The target is a protein from Actinomycetes annotated as containing a TetR family transcriptional regulator C-terminal domain, and the sequence used may be just one domain of it. The site was a largely helical surface with hydrophobic and charged patches, bordered by a loop.

Target sequence: MDFWHRVVEPALAEPPGVRRLRAVCANSVDYLETPLLPGGCLMTAALTEYDSRPGRVRDAVAEVWSRWQDQLRTDLTTAVNNGELPAEFDTDQALFEIVAAGLALNAAMQLQHDQAAAGRASRAIERALDQT

The starting design was a 79-residue minibinder that met the site with two helices: SDLPPLPGETPDEHRERRRRLRESQADFARFVARKLRGVEAQIRATKGGGEAEALLALARRHYGEVLPFMLEEIPRQPD

Predicted structure:
């Protein structure tokens, strides 16, 4: 809930497509860089705890992660359809890289206290959107 | 509130599926509680007074919201 209210809800003010995608990504980086509570992203912790434990909890974790990815995918697809990204843009590759940047950022903040990691995650996201 | 049986499911199969669901929910609740305890310990170690009390209250509310949010994402009838 706090993630949705801080990351997704404010970005809905932007039009769908690349502008909303960039807003969601920027808000996600800010969320992970300056969390209200210690302990990092709880959903990332649930992913690692349950990813090898078949059952209803793993299914629920997977559904939450799918909804997060669907938000990003919808904006990427809209950006392609609107001509903001090239017609042959590899949406699946960009989505993978954006999600990976968030996971890496959470680990870097929580384990290494790496104050440069937010900038690296932001650059990785921009490179994912620039497939030239 | 209760998990209904699936078509063709025997009463024994239904009881076992309910039991496994309850065990999964209890396991997730323990995981969430364990994470919350770590967050509370870190707040107490680094903050004091009213700030610590405010952050502890926020942490308890935040982690308390995770359990029902996650359970709402699980199909309750079919498993």
């Amino acid at each position: 809930m706090d993630f949705w209210h801080r990351v997704v809800e404010p970005a809905l003010a932007e039009p769908p497509g690349v502008r909303r995608l960039r807003a969601v990504c920027a808000n996600s980086v800010d969320y992970l860089e300056t969390p209200l509570l210690p302990g990092g992203c709880l959903m990332t912790a649930a992913l690692t705890e349950y990813d090898s434990r078949p059952g209803r909890v793993r299914d629920a974790v997977a559904e939450v992660w799918s909804r997060w990815q669907d938000q990003l995918r919808t904006d990427l697809t809209t950006a392609v359809n609107n001509g903001e990204l090239p017609a042959e843009f590899d949406t699946d590759q960009a989505l993978f890289e954006i999600v990976a940047a968030g996971l890496a950022l959470n680990a870097a903040m929580q384990l290494q206290h790496d104050q440069a990691a937010a900038g690296r995650a932001s650059r990785a996201i921009e490179r994912a959107l620039d497939q030239t | 509130s209760d998990l209904p049986p699936l078509p063709g499911e025997t009463p024994d199969e239904h009881r076992e599926r309910r039991r496994r669901l309850r065990e999964s929910q209890a396991d997730f609740a323990r995981f969430v509680a364990r994470k919350l305890r770590g967050v509370e310990a870190q707040i107490r170690a680094t903050k004091g007074g009213g700030e610590a009390e405010a952050l502890l209250a926020l942490a308890r509310r935040h982690y308390g919201e995770v359990l029902p949010f996650m359970l709402e994402e699980i199909p309750r009838q079919p498993d």

All structures and binding outcomes here came from computation, and none was measured. Each mutant made one change to the binder and was compared with the baseline, meaning the best design up to that point.

## Mutant 1: F31I

Phe31, in the binder's first helix, lay against the target's Ala45, Ala46, Glu49 and Tyr50. F31I was computed to be strongly unfavorable, and no reliable binding mode emerged. Isoleucine is hydrophobic too, but its shorter, branched shape probably could not cover the patch as a flat ring did.

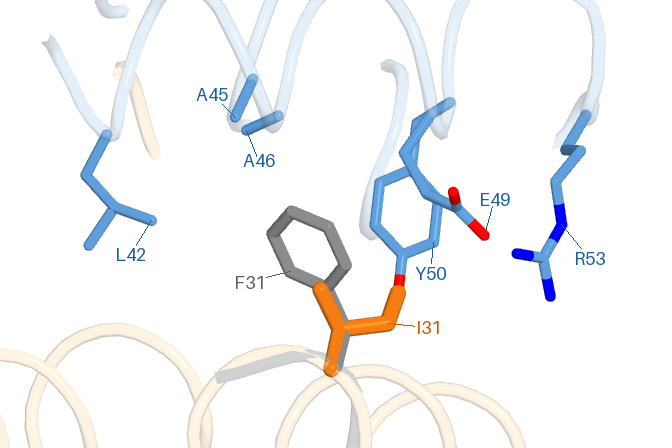
F31I laid onto the baseline's pose near target Ala45, Ala46, Glu49 and Tyr50, with the old side chain gray, the new one orange and target residues blue. These views use one predicted model apiece and draw its polar contacts as dashes; the text goes by what most predictions agree on, which may be fewer bonds.

## Mutant 2: F28Q

F28Q replaced a first-helix ring that rested on the target's Tyr50 and Val57. The change was computed to be highly unfavorable, leaving the binder's placement uncertain. A polar amide was presumably a poor partner for these largely nonpolar side chains.

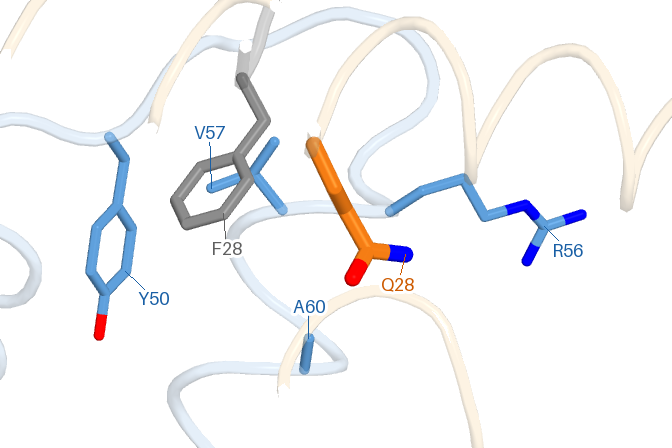
F28Q beside target Tyr50, Arg56, Val57 and Ala60.

## Mutant 3: F31N

F31N put a small amide in place of the ring covering target Ala45, Ala46, Glu49 and Tyr50. This was computed to be very unfavorable, with no dependable pose. Asparagine likely supplied too little nonpolar surface, and alanine side chains offer it no hydrogen bonds.

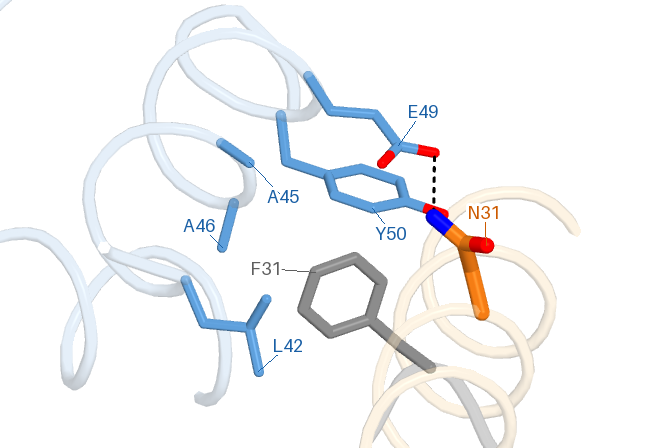
F31N near target Ala45, Ala46, Glu49 and Tyr50.

## Mutant 4: L55F

Leu55, in the binder's second helix, only grazed the target's loop residues Leu36 and Leu37. Enlarging it with L55F was computed to be strongly unfavorable, and the complex became uncertain. Such light contacts did not explain the result, though the ring may have crowded the loop or the binder's own helices.

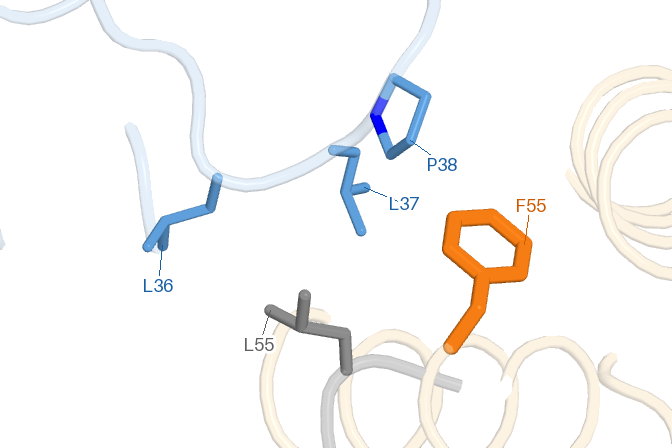
L55F beside target Leu36, Leu37 and Pro38.

## Mutant 5: F31R

With F31R, a long, positive side chain replaced the ring over target Ala45, Ala46, Glu49 and Tyr50. The outcome was computed to be heavily unfavorable, without a trustworthy pose. Arginine could in principle pair with Glu49, but that apparently could not replace the ring's packing.

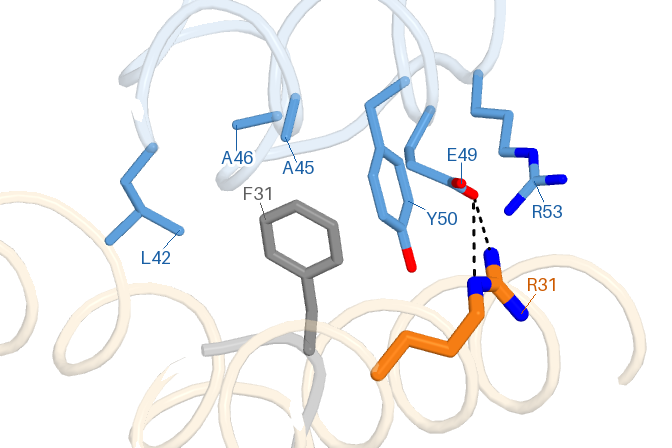
F31R near target Ala45, Ala46, Glu49, Tyr50 and Arg53.

## Mutant 6: I43A

The binder's Ile43, in the first helix, leaned on Pro38 in the target loop. Trimming it with I43A was computed to be unfavorable, and the binder could not be placed reliably. A lone methyl group probably fell short of the proline ring.

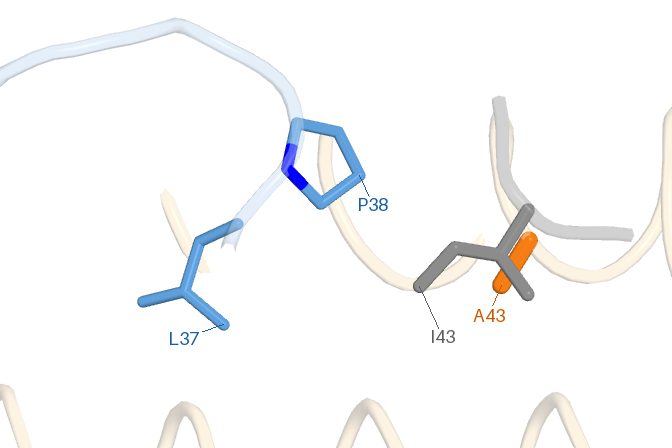
I43A next to target Leu37 and Pro38.

## Mutant 7: R34L

R34L removed a first-helix arginine that formed a salt bridge with the target's Glu49. It was computed to be about neutral and was not kept. Leu34 had no consistent contact. Also lost were binder Asp27's backbone hydrogen bond to target Tyr50, binder Glu73's salt bridge to target Arg67, and binder Ile74's contact with target Ala60. The Glu49 bridge perhaps added little because water competes for exposed charges.

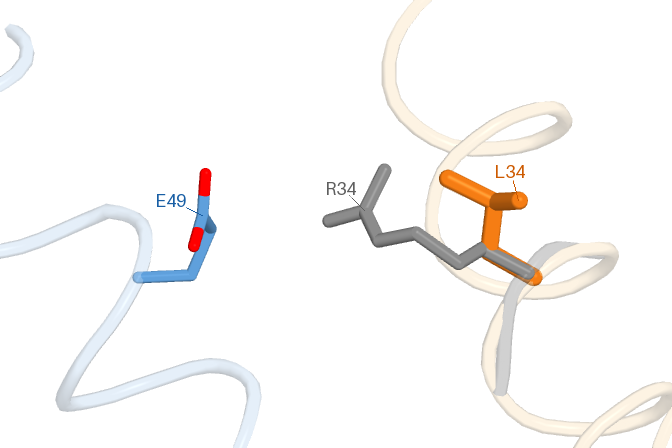
R34L with target Glu49.

## Mutant 8: A59Y

Ala59, in the binder's second helix, sat against the target's Leu37. A59Y was computed to be unfavorable and gave no convincing pose. Where an alanine already reaches the target, there may be no room for a tyrosine.

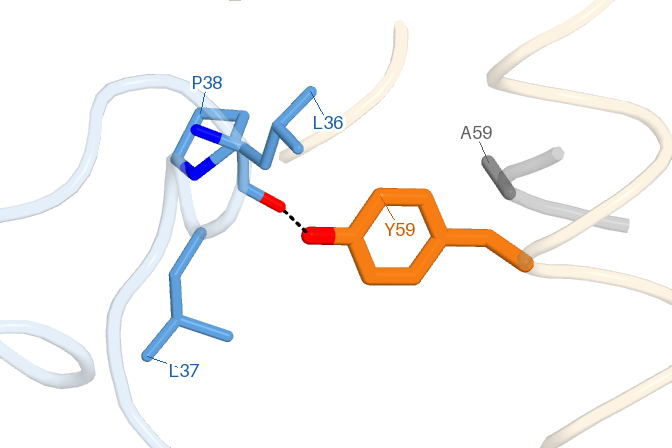
A59Y beside target Leu36, Leu37 and Pro38.

## Mutant 9: H62T

H62T shortened another second-helix residue that touched the target's Leu37. This change was computed to be strongly favorable, and it became part of the baseline. Thr62 still met Leu37, and the new contacts appeared farther along the binder: Pro75 and Gln77 made backbone hydrogen bonds with target Arg56, and Gln77 settled against target Asp59. The smaller side chain may have let the helix seat differently, bringing the tail within reach.

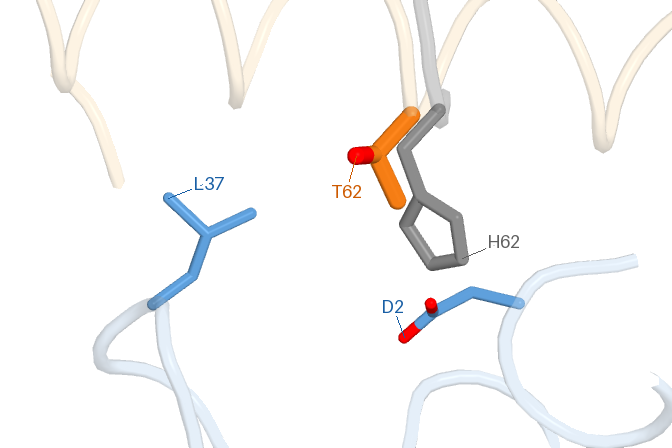
H62T with target Asp2 and Leu37.

## Mutant 10: S1N

S1N altered the binder's first residue, which had no lasting contact with the target. It was computed to be neutral, so the baseline stood. Asn1 made no regular contact either, as might be expected for a polar swap at a free end.

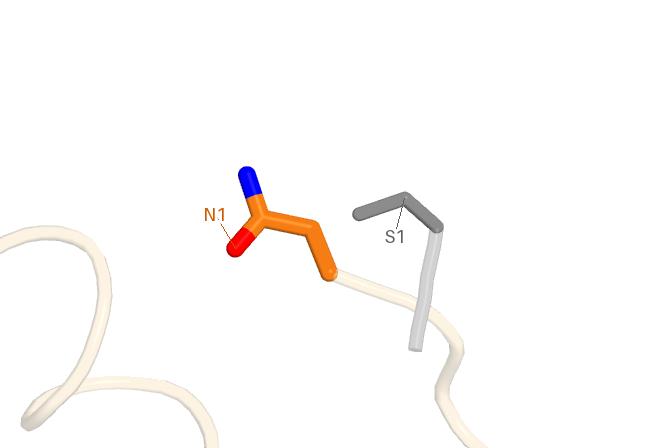
S1N, with no target residue near enough to draw.

## Mutant 11: P68I

Pro68 lay within the binder's second helix and made no consistent target contact. P68I was computed to be favorable and joined H62T in the baseline. Ile68 did not engage the target either, so contacts did not explain the gain. Proline lacks the backbone NH needed for helical hydrogen bonding, and replacing it may have steadied the helix carrying the interface residues Phe69 and Met70.

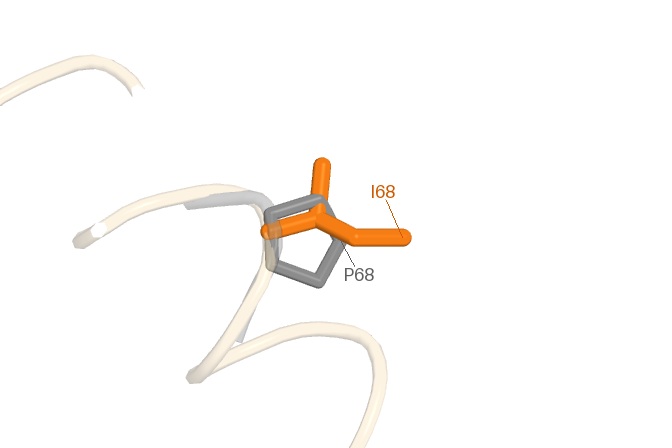
P68I, with no target residue within drawing range.

## Mutant 12: P78G

In the binder's tail, Pro78 brushed the target's Arg56 and Asp59. The effect of P78G was computed to be negligible, and it was not carried forward. Gly78 skimmed the same pair, suggesting that the proline ring contributed little.

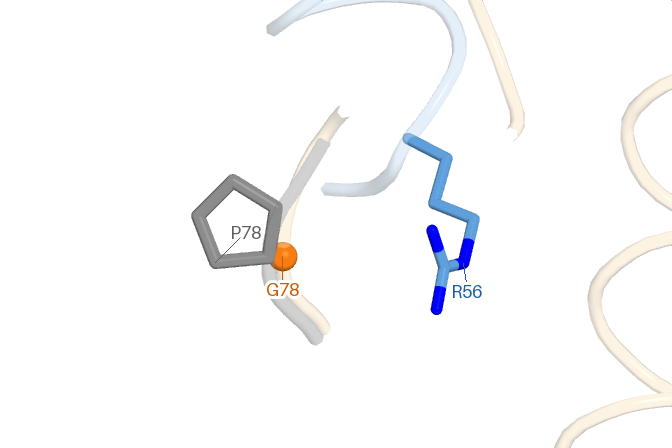
P78G near target Arg56.

## Mutant 13: L58F

L58F enlarged a second-helix residue nestled against the target's Leu36 and Leu37. It was computed to be roughly neutral, and the baseline kept leucine. Phe58 held both contacts and also reached target Asp2. The position seemed to have room for a ring, but touching a charged aspartate probably offered little hydrophobic benefit.

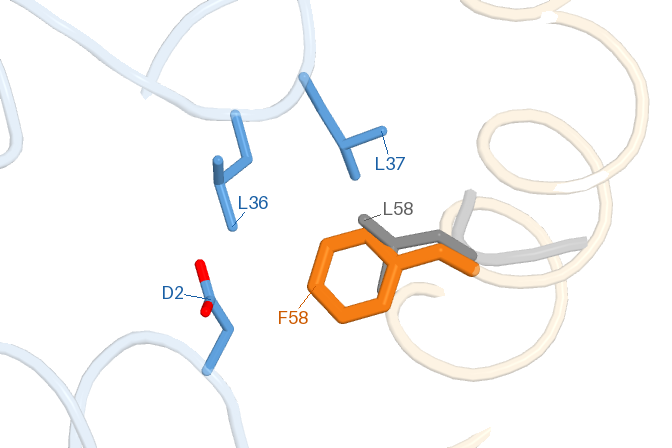
L58F with target Asp2, Leu36 and Leu37.

## Mutant 14: E65R

Glu65, in the binder's second helix, made only glancing contact with the target's Met1. Reversing its charge with E65R was computed to be essentially neutral and was not adopted. Arg65 touched Met1 just as lightly, and neither charge appeared to have a partner on the target.

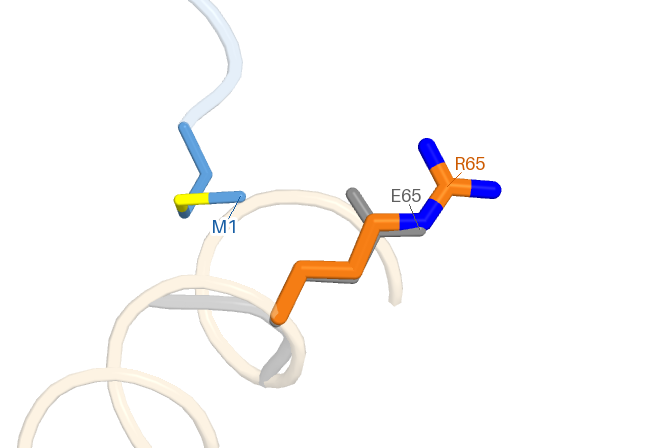
E65R near target Met1.

## Mutant 15: I74V

Ile74, late in the binder's second helix, lay against the target's Arg56 and Val57 and made a backbone hydrogen bond with Arg56. I74V, which removed a single carbon, was computed to be strongly unfavorable. Val74 instead met target Ala60, Glu63 and Val64. Binder Phe69 gained contact with target Met1, but binder Glu73 lost its salt bridge to Arg67, and binder Gln77 lost its hold on Arg56 and Asp59. Isoleucine's extra reach probably kept this end of the binder in register.

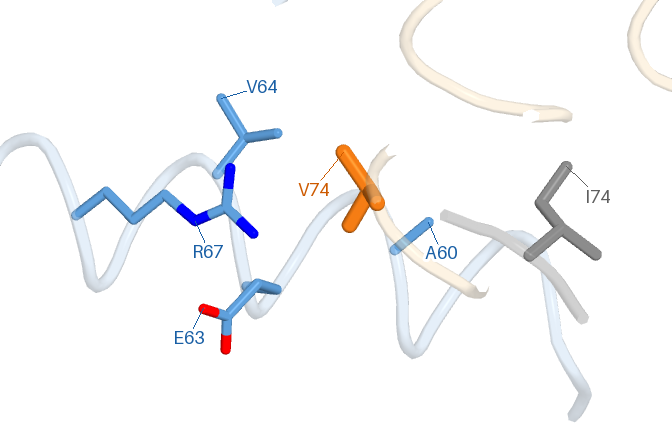
I74V with the old binder laid onto the new pose, near target Ala60, Glu63, Val64 and Arg67.

## Mutant 16: F31D

In this baseline, the binder's Phe31 touched target Leu42 as well as Ala45, Ala46, Glu49 and Tyr50. F31D was computed to be very unfavorable, and no clear pose was found. Like the other replacements here, aspartate lacked the broad ring that the patch seemed to need, and its charge may also have repelled Glu49.

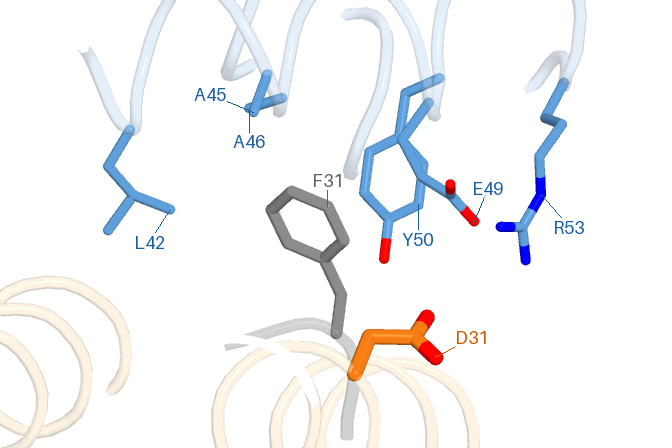
F31D laid onto the baseline's pose near target Leu42, Ala45, Ala46, Glu49 and Tyr50.

## Mutant 17: R34Y

R34Y put an aromatic ring where the binder's arginine paired with target Glu49. The result was computed to be about neutral, so arginine stayed. Tyr34 found no stable contact. Together with R34L, this suggested that the salt bridge was dispensable.

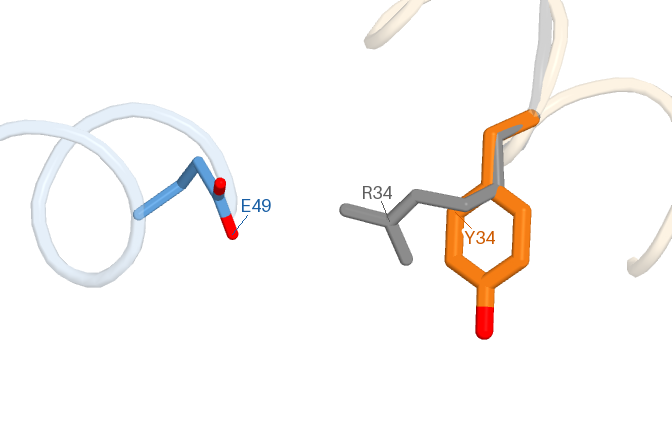
R34Y with target Glu49.

## Mutant 18: D27W

Asp27, in the binder's first helix, made side-chain and backbone hydrogen bonds with the target's Tyr50 and a salt bridge with Arg53. D27W was computed to be unfavorable. Trp27 kept the backbone bond and lay against Tyr50, Arg53 and Val57, but that packing apparently did not repay the loss of the carboxylate's two polar interactions.

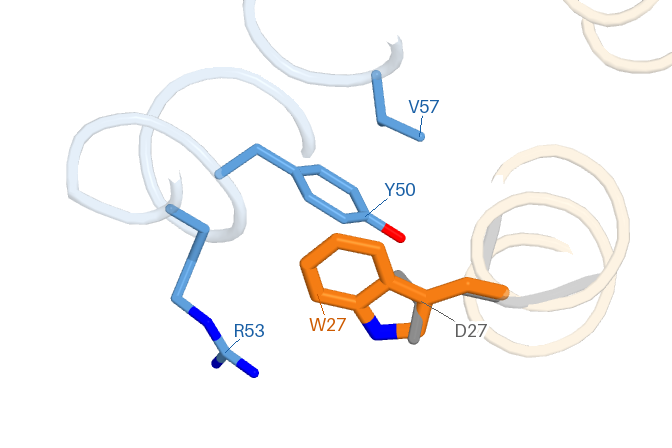
D27W with target Tyr50, Arg53 and Val57.

## Mutant 19: V66L

V66L lengthened a second-helix residue in contact with the target's Leu42. It was computed to be neither favorable nor unfavorable to any real degree, and valine was retained. Leu66 touched both Leu42 and Met43, so either aliphatic side chain seemed adequate for this nonpolar spot.

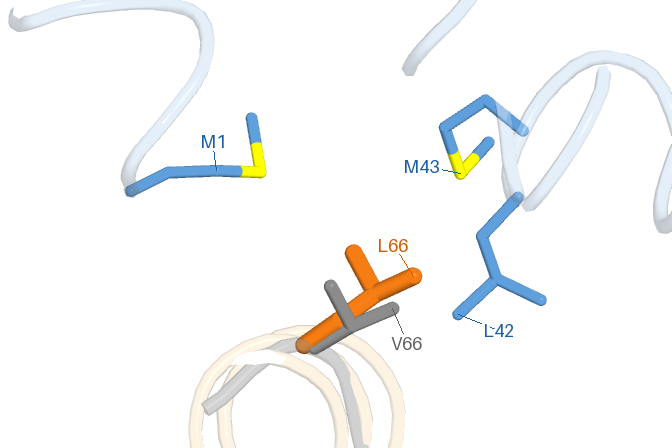
V66L with target Met1, Leu42 and Met43.

## The final design

The best design carried H62T and P68I. It was computed to be far more favorable than the start, and its interface was predicted with confidence.

Final sequence: SDLPPLPGETPDEHRERRRRLRESQADFARFVARKLRGVEAQIRATKGGGEAEALLALARRTYGEVLIFMLEEIPRQPD

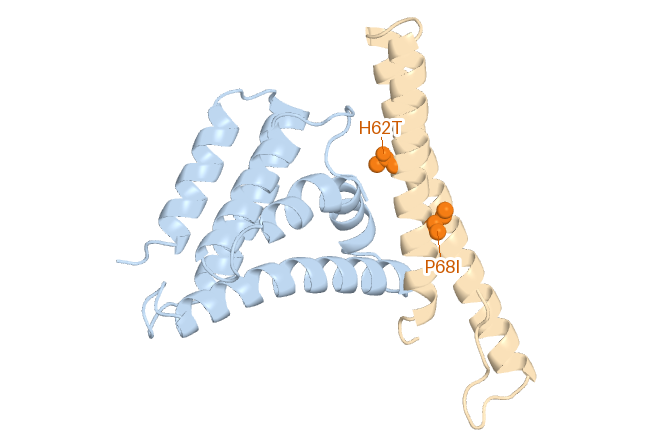
The final complex, with the target pale blue, the binder pale orange and the changed side chains as orange spheres.

For this target, the predictions favored phenylalanine at two positions in the binder's first helix: 28, against the target's Tyr50 and Val57, and 31, over the patch around Ala45 and Ala46. Aliphatic, polar and charged replacements at 31 all fared badly. Next to these rings, the predictions preferred Asp27, paired with target Tyr50 and Arg53, to a bulky aromatic.

Along the target's loop, they favored isoleucine's bulk at binder position 43, against Pro38, and small side chains at 59 and 62, against Leu37. Rings at 55 and 59 looked worth avoiding, although one was tolerated at 58. Farther along, they favored isoleucine over proline at 68 and over valine at 74, with the binder's tail lying along target Arg56 and Asp59. Binder Met70 also lay against target Met43, Ala60 and Val61, but was never varied.

Binder positions 1, 34, 58, 65, 66 and 78 accepted the changes tried, and extra contacts alone brought no predicted gain. The predictions favored preserving the shapes of Phe28, Phe31, Ile43 and Ile74 and the polar pairing of Asp27, without crowding the target's loop.